Engineer: How does a nanobody grip a site that mixes greasy valines with a charged arginine, a polar glutamine and backbone groups needing hydrogen bonds? The target is a stress-response A/B barrel domain-containing protein from Betaproteobacteria.

Target: MFVHLVLIRLKTGITRADPRVPAWEAKFAALKHECAGIVRFECGWNVTDRPIAYDFGIDMAFATHADLVAYGPHPAHQEVVALLREIAEWVICDYEAPDA

Starting nanobody: EVQLVESGGGLVQPGGSLRLSCAASGRGFSTLDVAWFRQAPGQEREFVAGILWIGGRTLYADSVRGRFTNSRDNSKNTLYLQMNSLRAEDTAVYYCAAGYLISPSEIYYPEWFAYWGQGTLVTVSS

Analyst: All structures and outcomes here are computed, with no measurement behind them. Numbering is sequential along each chain, not by an antibody scheme. Replaced residues are the binder's, and the partners they touch are the target's. Each trial builds on, and is compared with, the best design so far.

Engineer: Take T31S/Y108K/W112N/A114G. Thr31 in CDR1 has a backbone hydrogen bond to Arg85. In CDR3, Tyr108 has no steady partner, Trp112 rests on Val69, and Ala114 on Pro73 and Gln78. Should we expect improvement?

Analyst: No, expect a large decline. No reliable pose emerges. Trimming Trp112 and Ala114 may remove useful packing, but no replacement is isolated.

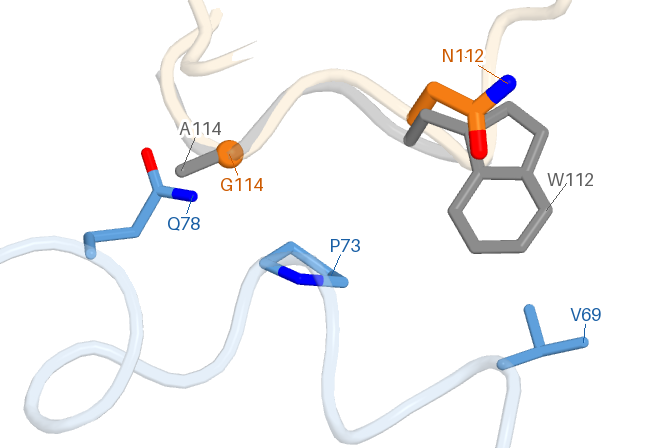
W112N/A114G overlaid on the earlier pose, with old side chains gray, new ones orange, and target Val69, Pro73 and Gln78 blue. Only one of the repeated predictions is pictured each time, with dashes for its possible hydrogen bonds; the text goes by what most predictions agree on, which may be fewer bonds.

Engineer: Tyr100 in CDR3 lies against Gln78, Val81, Ala82 and Arg85, with a backbone hydrogen bond to Gln78. Is Y100L a stronger predicted binder?

Analyst: Yes, predicted stronger, and it carries forward. Leucine keeps all those contacts, so its smaller, aliphatic shape may simply fit this helix face better.

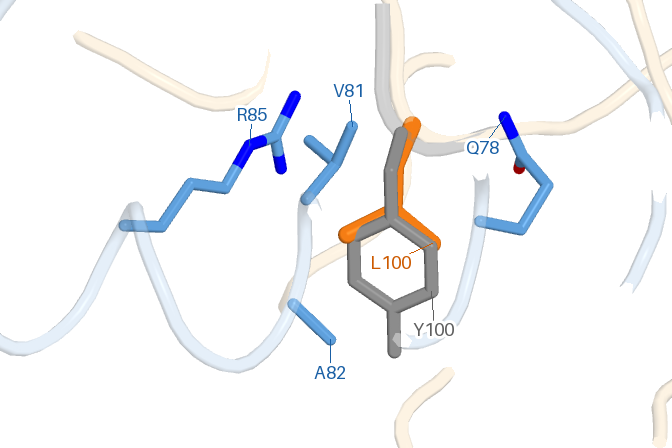
Y100L beside target Gln78, Val81, Ala82 and Arg85.

Engineer: Neighbouring Leu101 makes a backbone hydrogen bond to Arg85. Is L101I predicted to be beneficial, detrimental or neutral?

Analyst: Strongly detrimental, with no dependable placement. The two residues are isomers, which points to shape: branching next to the backbone may disturb the loop.

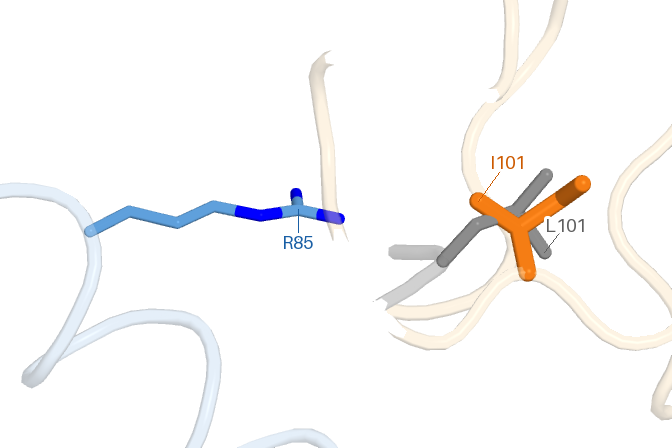
L101I beside target Arg85.

Engineer: Next is T31E/I102E/Y115W. Thr31 bonds to Arg85. In CDR3, Ile102 contacts His77, Val81, Trp90 and Ile92, with a backbone bond to Trp90, while Tyr115 lacks a steady partner. Does the modelled complex tighten or loosen?

Analyst: It tightens in the model, and all three carry forward. Both backbone bonds persist. Glu102 still lies against His77 and Ile92 and gains a hydrogen bond to His77, while Trp115 grazes Gln78. Either new contact might help, but the credit can't be divided.

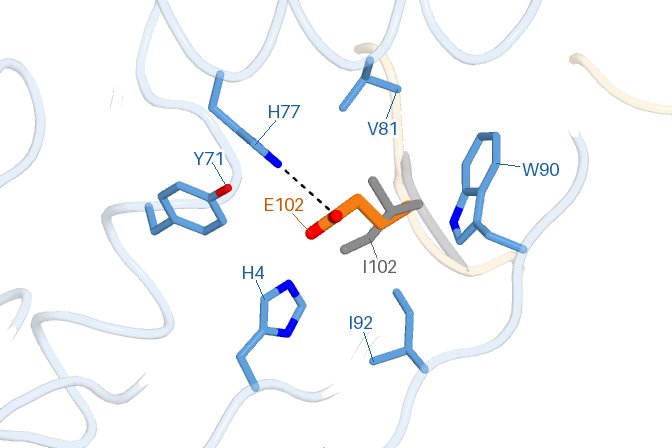
I102E among target His77, Val81, Trp90 and Ile92.

Engineer: Trp112 now covers Val69 and Gly72. If we introduce W112Y, should the binder improve?

Analyst: No, expect no meaningful change, so tryptophan stays. Tyrosine only brushes Val69 and Pro73, suggesting that the larger ring is dispensable.

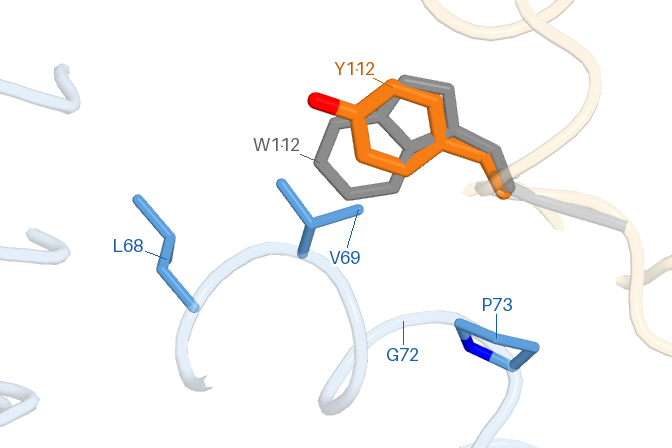
W112Y near target Val69, Gly72 and Pro73.

Engineer: Leu100 sits on the target helix, Leu101 bonds to Arg85, and Phe113 in CDR3 skims Pro73. Is L100I/L101H/F113Y predicted to bind more strongly?

Analyst: No, far weaker in the prediction, and its position is uncertain. Losing Leu101 could suffice, given L101I.

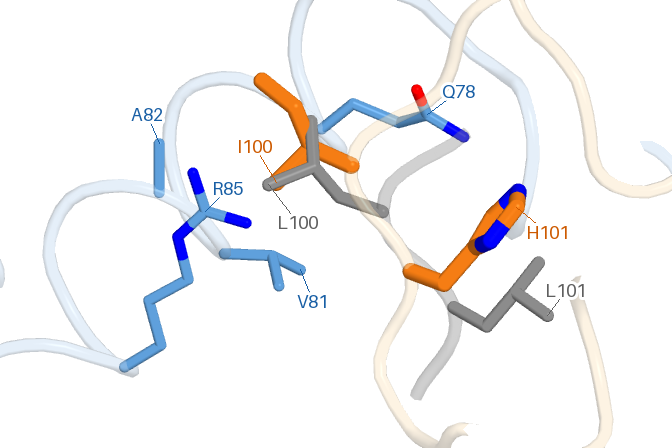
L100I/L101H beside target Gln78, Val81, Ala82 and Arg85.

Engineer: Leu32 in CDR1 grazes Arg85, Leu101 bonds to it, and Glu111 in CDR3 leans on Val69. Which predicted label fits L32P/L101V/E111D: beneficial, detrimental or neutral?

Analyst: Detrimental by a wide margin, without a trustworthy pose. Valine branches like isoleucine, proline restricts the backbone, and aspartate shortens the reach toward Val69. Any could contribute.

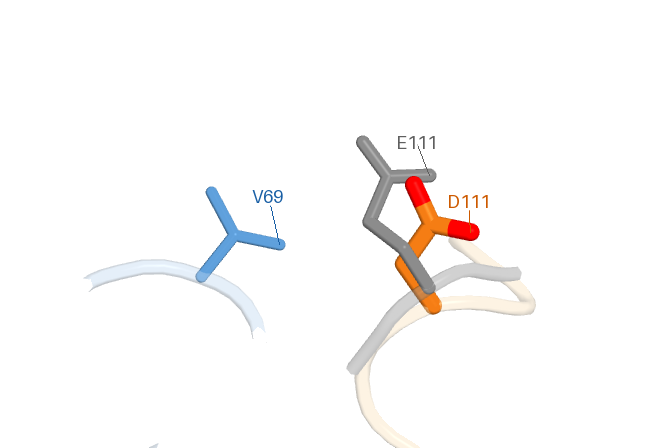
E111D beside target Val69.

Engineer: Asp33 in CDR1 forms a salt bridge with Arg85. Does D33Q tighten or loosen the modelled complex?

Analyst: It loosens it greatly, and the model finds no settled arrangement. Glutamine can hydrogen-bond but is longer and uncharged, so the charge pair probably anchors the interface.

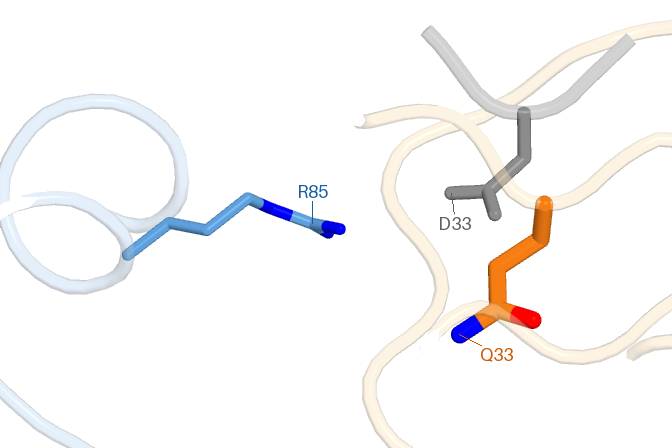
D33Q beside target Arg85.

Engineer: Consider E31T/G56D/W112F/W115Y. Glu31 bonds to Arg85, Gly56 in CDR2 has no steady partner, Trp112 covers Val69 and Gly72, and Trp115 grazes Gln78. Should we expect a gain?

Analyst: No, expect a decline. Thr31 loses the backbone bond and only brushes Arg85. Phe112 skims Val69 and Pro73, Tyr115 skims Gln78, and Asp56 finds no partner. The thinner contacts at 31 and 112 may be responsible.

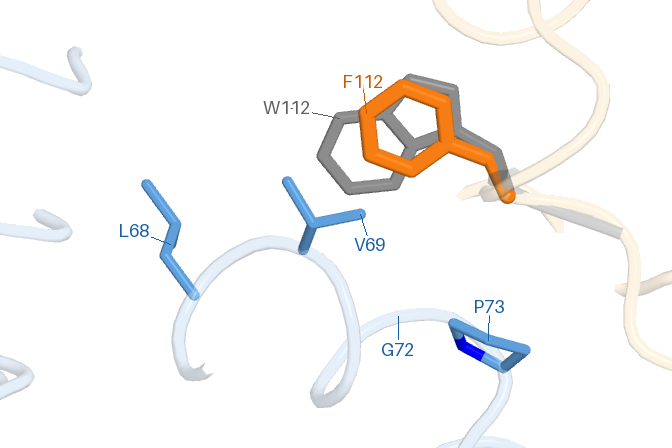
W112F near target Val69, Gly72 and Pro73.

Engineer: Asp33, Leu100, Leu101 and CDR2's Trp53 all meet Arg85. Is D33N/W53F/L100Y/L101I a stronger predicted binder?

Analyst: No, predicted much weaker, with no credible docking. It includes L101I, harmful alone, and removes the charge facing Arg85, so it says little about Phe53.

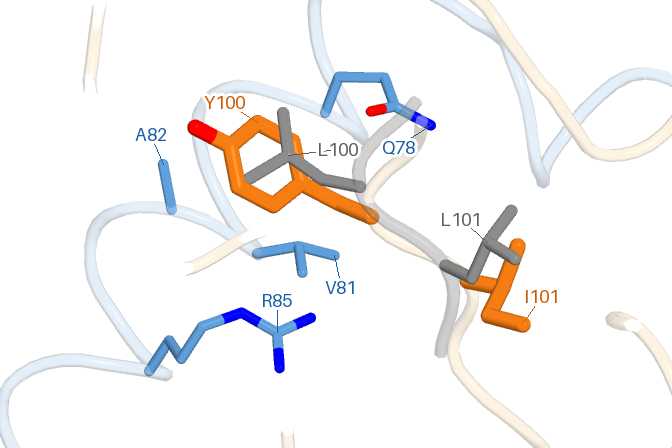
L100Y/L101I beside target Gln78, Val81, Ala82 and Arg85.

Engineer: Leu100 lies on the helix, Glu102 bonds to His77, and Trp112 covers Val69 and Gly72. Is L100Y/E102L/W112F computed as beneficial, detrimental or neutral?

Analyst: Neutral, and it isn't kept. Tyr100 retains the helix contacts, while Phe112 just reaches Pro73. Leu102 trades the His77 hydrogen bond for contact with Val81, which might offset losses elsewhere.

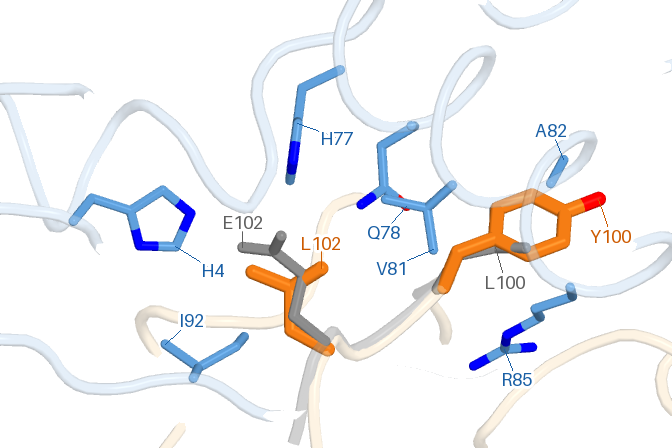
E102L/L100Y among target His77, Gln78, Val81, Arg85 and Ile92.

Engineer: Now L100F/L101Y/A114L/W115S. Both leucines meet Arg85, Ala114 sits against Pro73 and Gln78, and Trp115 grazes Gln78. Is the modelled complex tighter or looser?

Analyst: Far looser in the model, with its geometry unresolved. Three larger side chains may crowd the interface, though losing Leu101 might be enough.

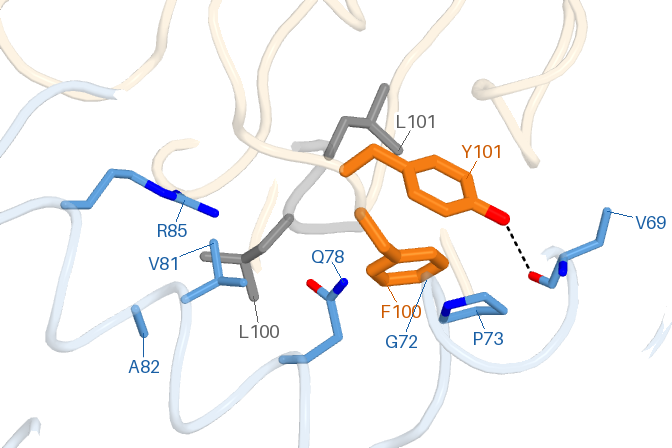
L100F/L101Y near target Val69, Pro73, Gln78, Val81 and Arg85.

Engineer: Leu100 contacts the helix, Glu102 bonds to His77 and Trp90, and Phe113 and Trp115 brush Pro73 and Gln78 respectively. Should L100M/E102N/F113W/W115T improve things?

Analyst: No, expect a steep decline. The binder can't be placed reliably even with its Asp33 and Leu101 intact, and no contacts remain to show why.

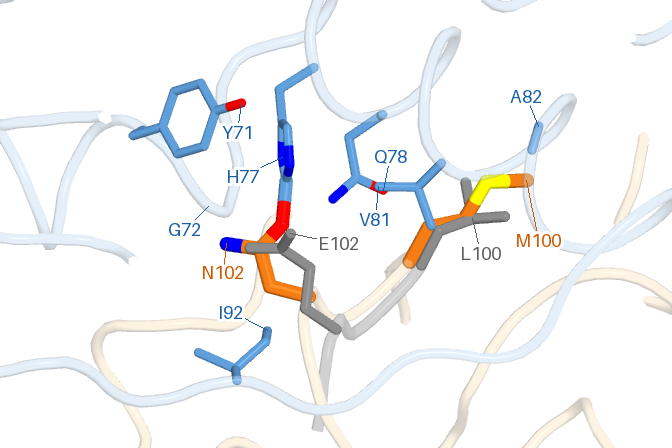
E102N/L100M among target His77, Gln78, Val81 and Ile92.

Engineer: Arg27 in CDR1 lightly touches Glu79 and Ala82, Phe113 skims Pro73, and Ala114 meets Pro73 and Gln78. Is R27K/F113Y/A114E predicted to be stronger?

Analyst: No, predicted far weaker, lacking a convincing pose. A charged glutamate may not fit where alanine's methyl group sits, but that isn't tested alone.

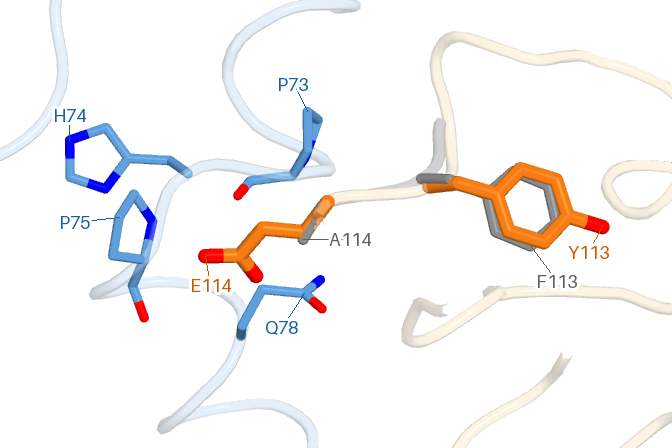
A114E/F113Y overlaid on the earlier pose, near target Pro73, His74, Pro75 and Gln78.

Engineer: Asp33 and Leu101 hold Arg85, and Ala114 rests on Pro73 and Gln78. Choose a predicted label for D33N/L101Q/A114S: beneficial, detrimental or neutral.

Analyst: Heavily detrimental, with no clear placement. Asparagine keeps aspartate's size without its charge, and altering two partners of Arg85 together is the likely trouble.

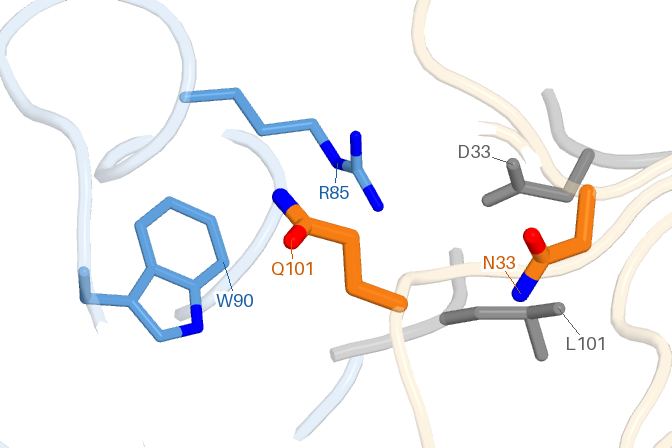
L101Q/D33N near target Arg85 and Trp90.

Engineer: Take G56D/E102I/W112Y/F113M. Gly56 has no steady partner, Glu102 meets His77, Trp90 and Ile92, Trp112 covers Val69 and Gly72, and Phe113 skims Pro73. Does the modelled complex tighten or loosen?

Analyst: It tightens in the model, making this the best design so far. Ile102 gives up the His77 hydrogen bond but nestles against His77, Val81 and Ile92, keeping the Trp90 backbone bond. Tyr112 rests on Val69, Met113 grazes Pro73, and Asp56 has no lasting contact. Nonpolar packing at 102 may help, though the gain belongs to the set.

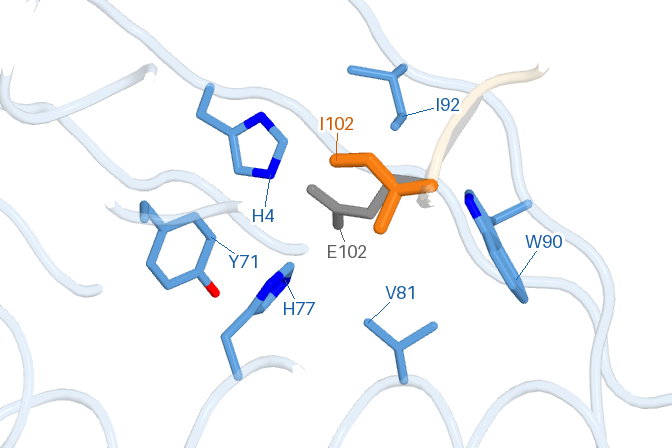
E102I among target His77, Val81, Trp90 and Ile92.

Engineer: Leu100 lies on the helix, Tyr112 on Val69, and Trp115 now presses against Gln78. Should we expect improvement from L100Y/Y112W/W115Y?

Analyst: No, expect a large decline. Tyr100 keeps the helix contacts and Trp112 covers Val69 and Gly72, but Tyr115 only brushes Gln78. That loss and the earlier preference for Leu100 may contribute, although the contacts don't explain so large a drop.

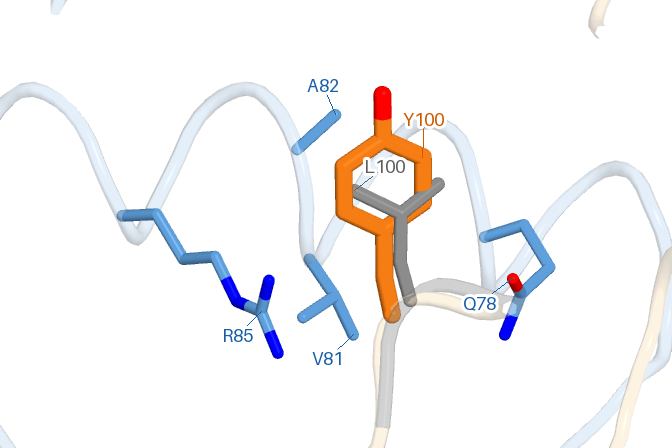
L100Y beside target Gln78, Val81, Ala82 and Arg85.

Engineer: Arg27 grazes Ala82, Gly99 in CDR3 grazes Gln78, and Leu100 and Ile102 share Val81 among their partners. Is R27K/G99L/L100A/I102T a stronger predicted binder?

Analyst: No, predicted much weaker, with no dependable pose. Alanine and threonine offer less nonpolar surface, and replacing glycine may strain the loop.

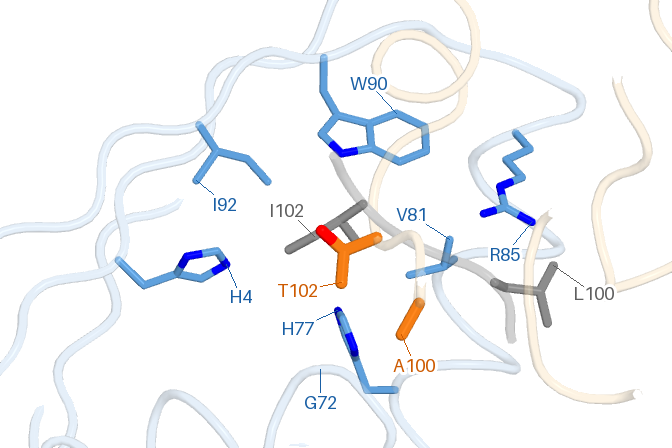
I102T/L100A among target His77, Val81, Arg85, Trp90 and Ile92.

Engineer: Leu100, Leu101 and Ile102 make backbone bonds to Gln78, Arg85 and Trp90 respectively. Is L100F/L101V/I102T predicted to be beneficial, detrimental or neutral?

Analyst: Severely detrimental, leaving the placement in doubt. Val101 may repeat isoleucine's shape problem, while Thr102 would bring a hydroxyl to a largely nonpolar patch.

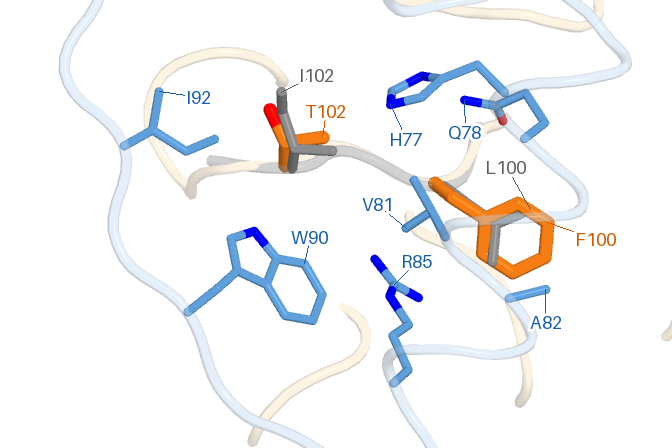
L100F/I102T among target His77, Gln78, Val81, Arg85 and Ile92.

Engineer: Which design is best overall?

Analyst: The one carrying T31E/G56D/Y100L/W112Y/F113M/Y115W relative to the start. It is predicted to be far better than the starting design, with moderate confidence in its interface.

Final design: EVQLVESGGGLVQPGGSLRLSCAASGRGFSELDVAWFRQAPGQEREFVAGILWIGDRTLYADSVRGRFTNSRDNSKNTLYLQMNSLRAEDTAVYYCAAGLLISPSEIYYPEYMAWWGQGTLVTVSS

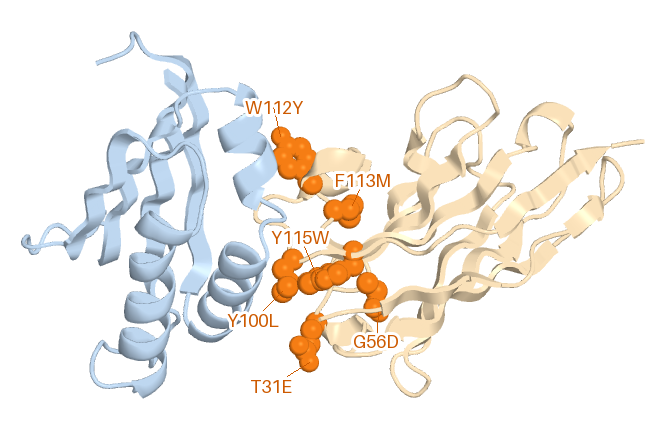
The final complex, with the target pale blue, the binder pale orange, and side chains that differ from the start as orange spheres.

Engineer: What does this target want from a binder?

Analyst: The predictions favor surrounding target Arg85 with a negative charge from Asp33, a ring from Trp53, and backbone bonds from positions 31 and 101. They prefer leucine to tyrosine at 100, against the target helix. Position 102 bonds to target Trp90 through the backbone and carries isoleucine in the best design, though glutamate and leucine also appear workable. At the edge, Glu111 and an aromatic residue at 112 cover target Val69, while small Ala114 and broad Trp115 meet target Gln78.

The clearest things to avoid are neutralizing Asp33 and replacing Leu101, even with its isomer. Changing Ala114 or putting a short polar residue at 102 also looks risky, but that evidence comes only from combined replacements.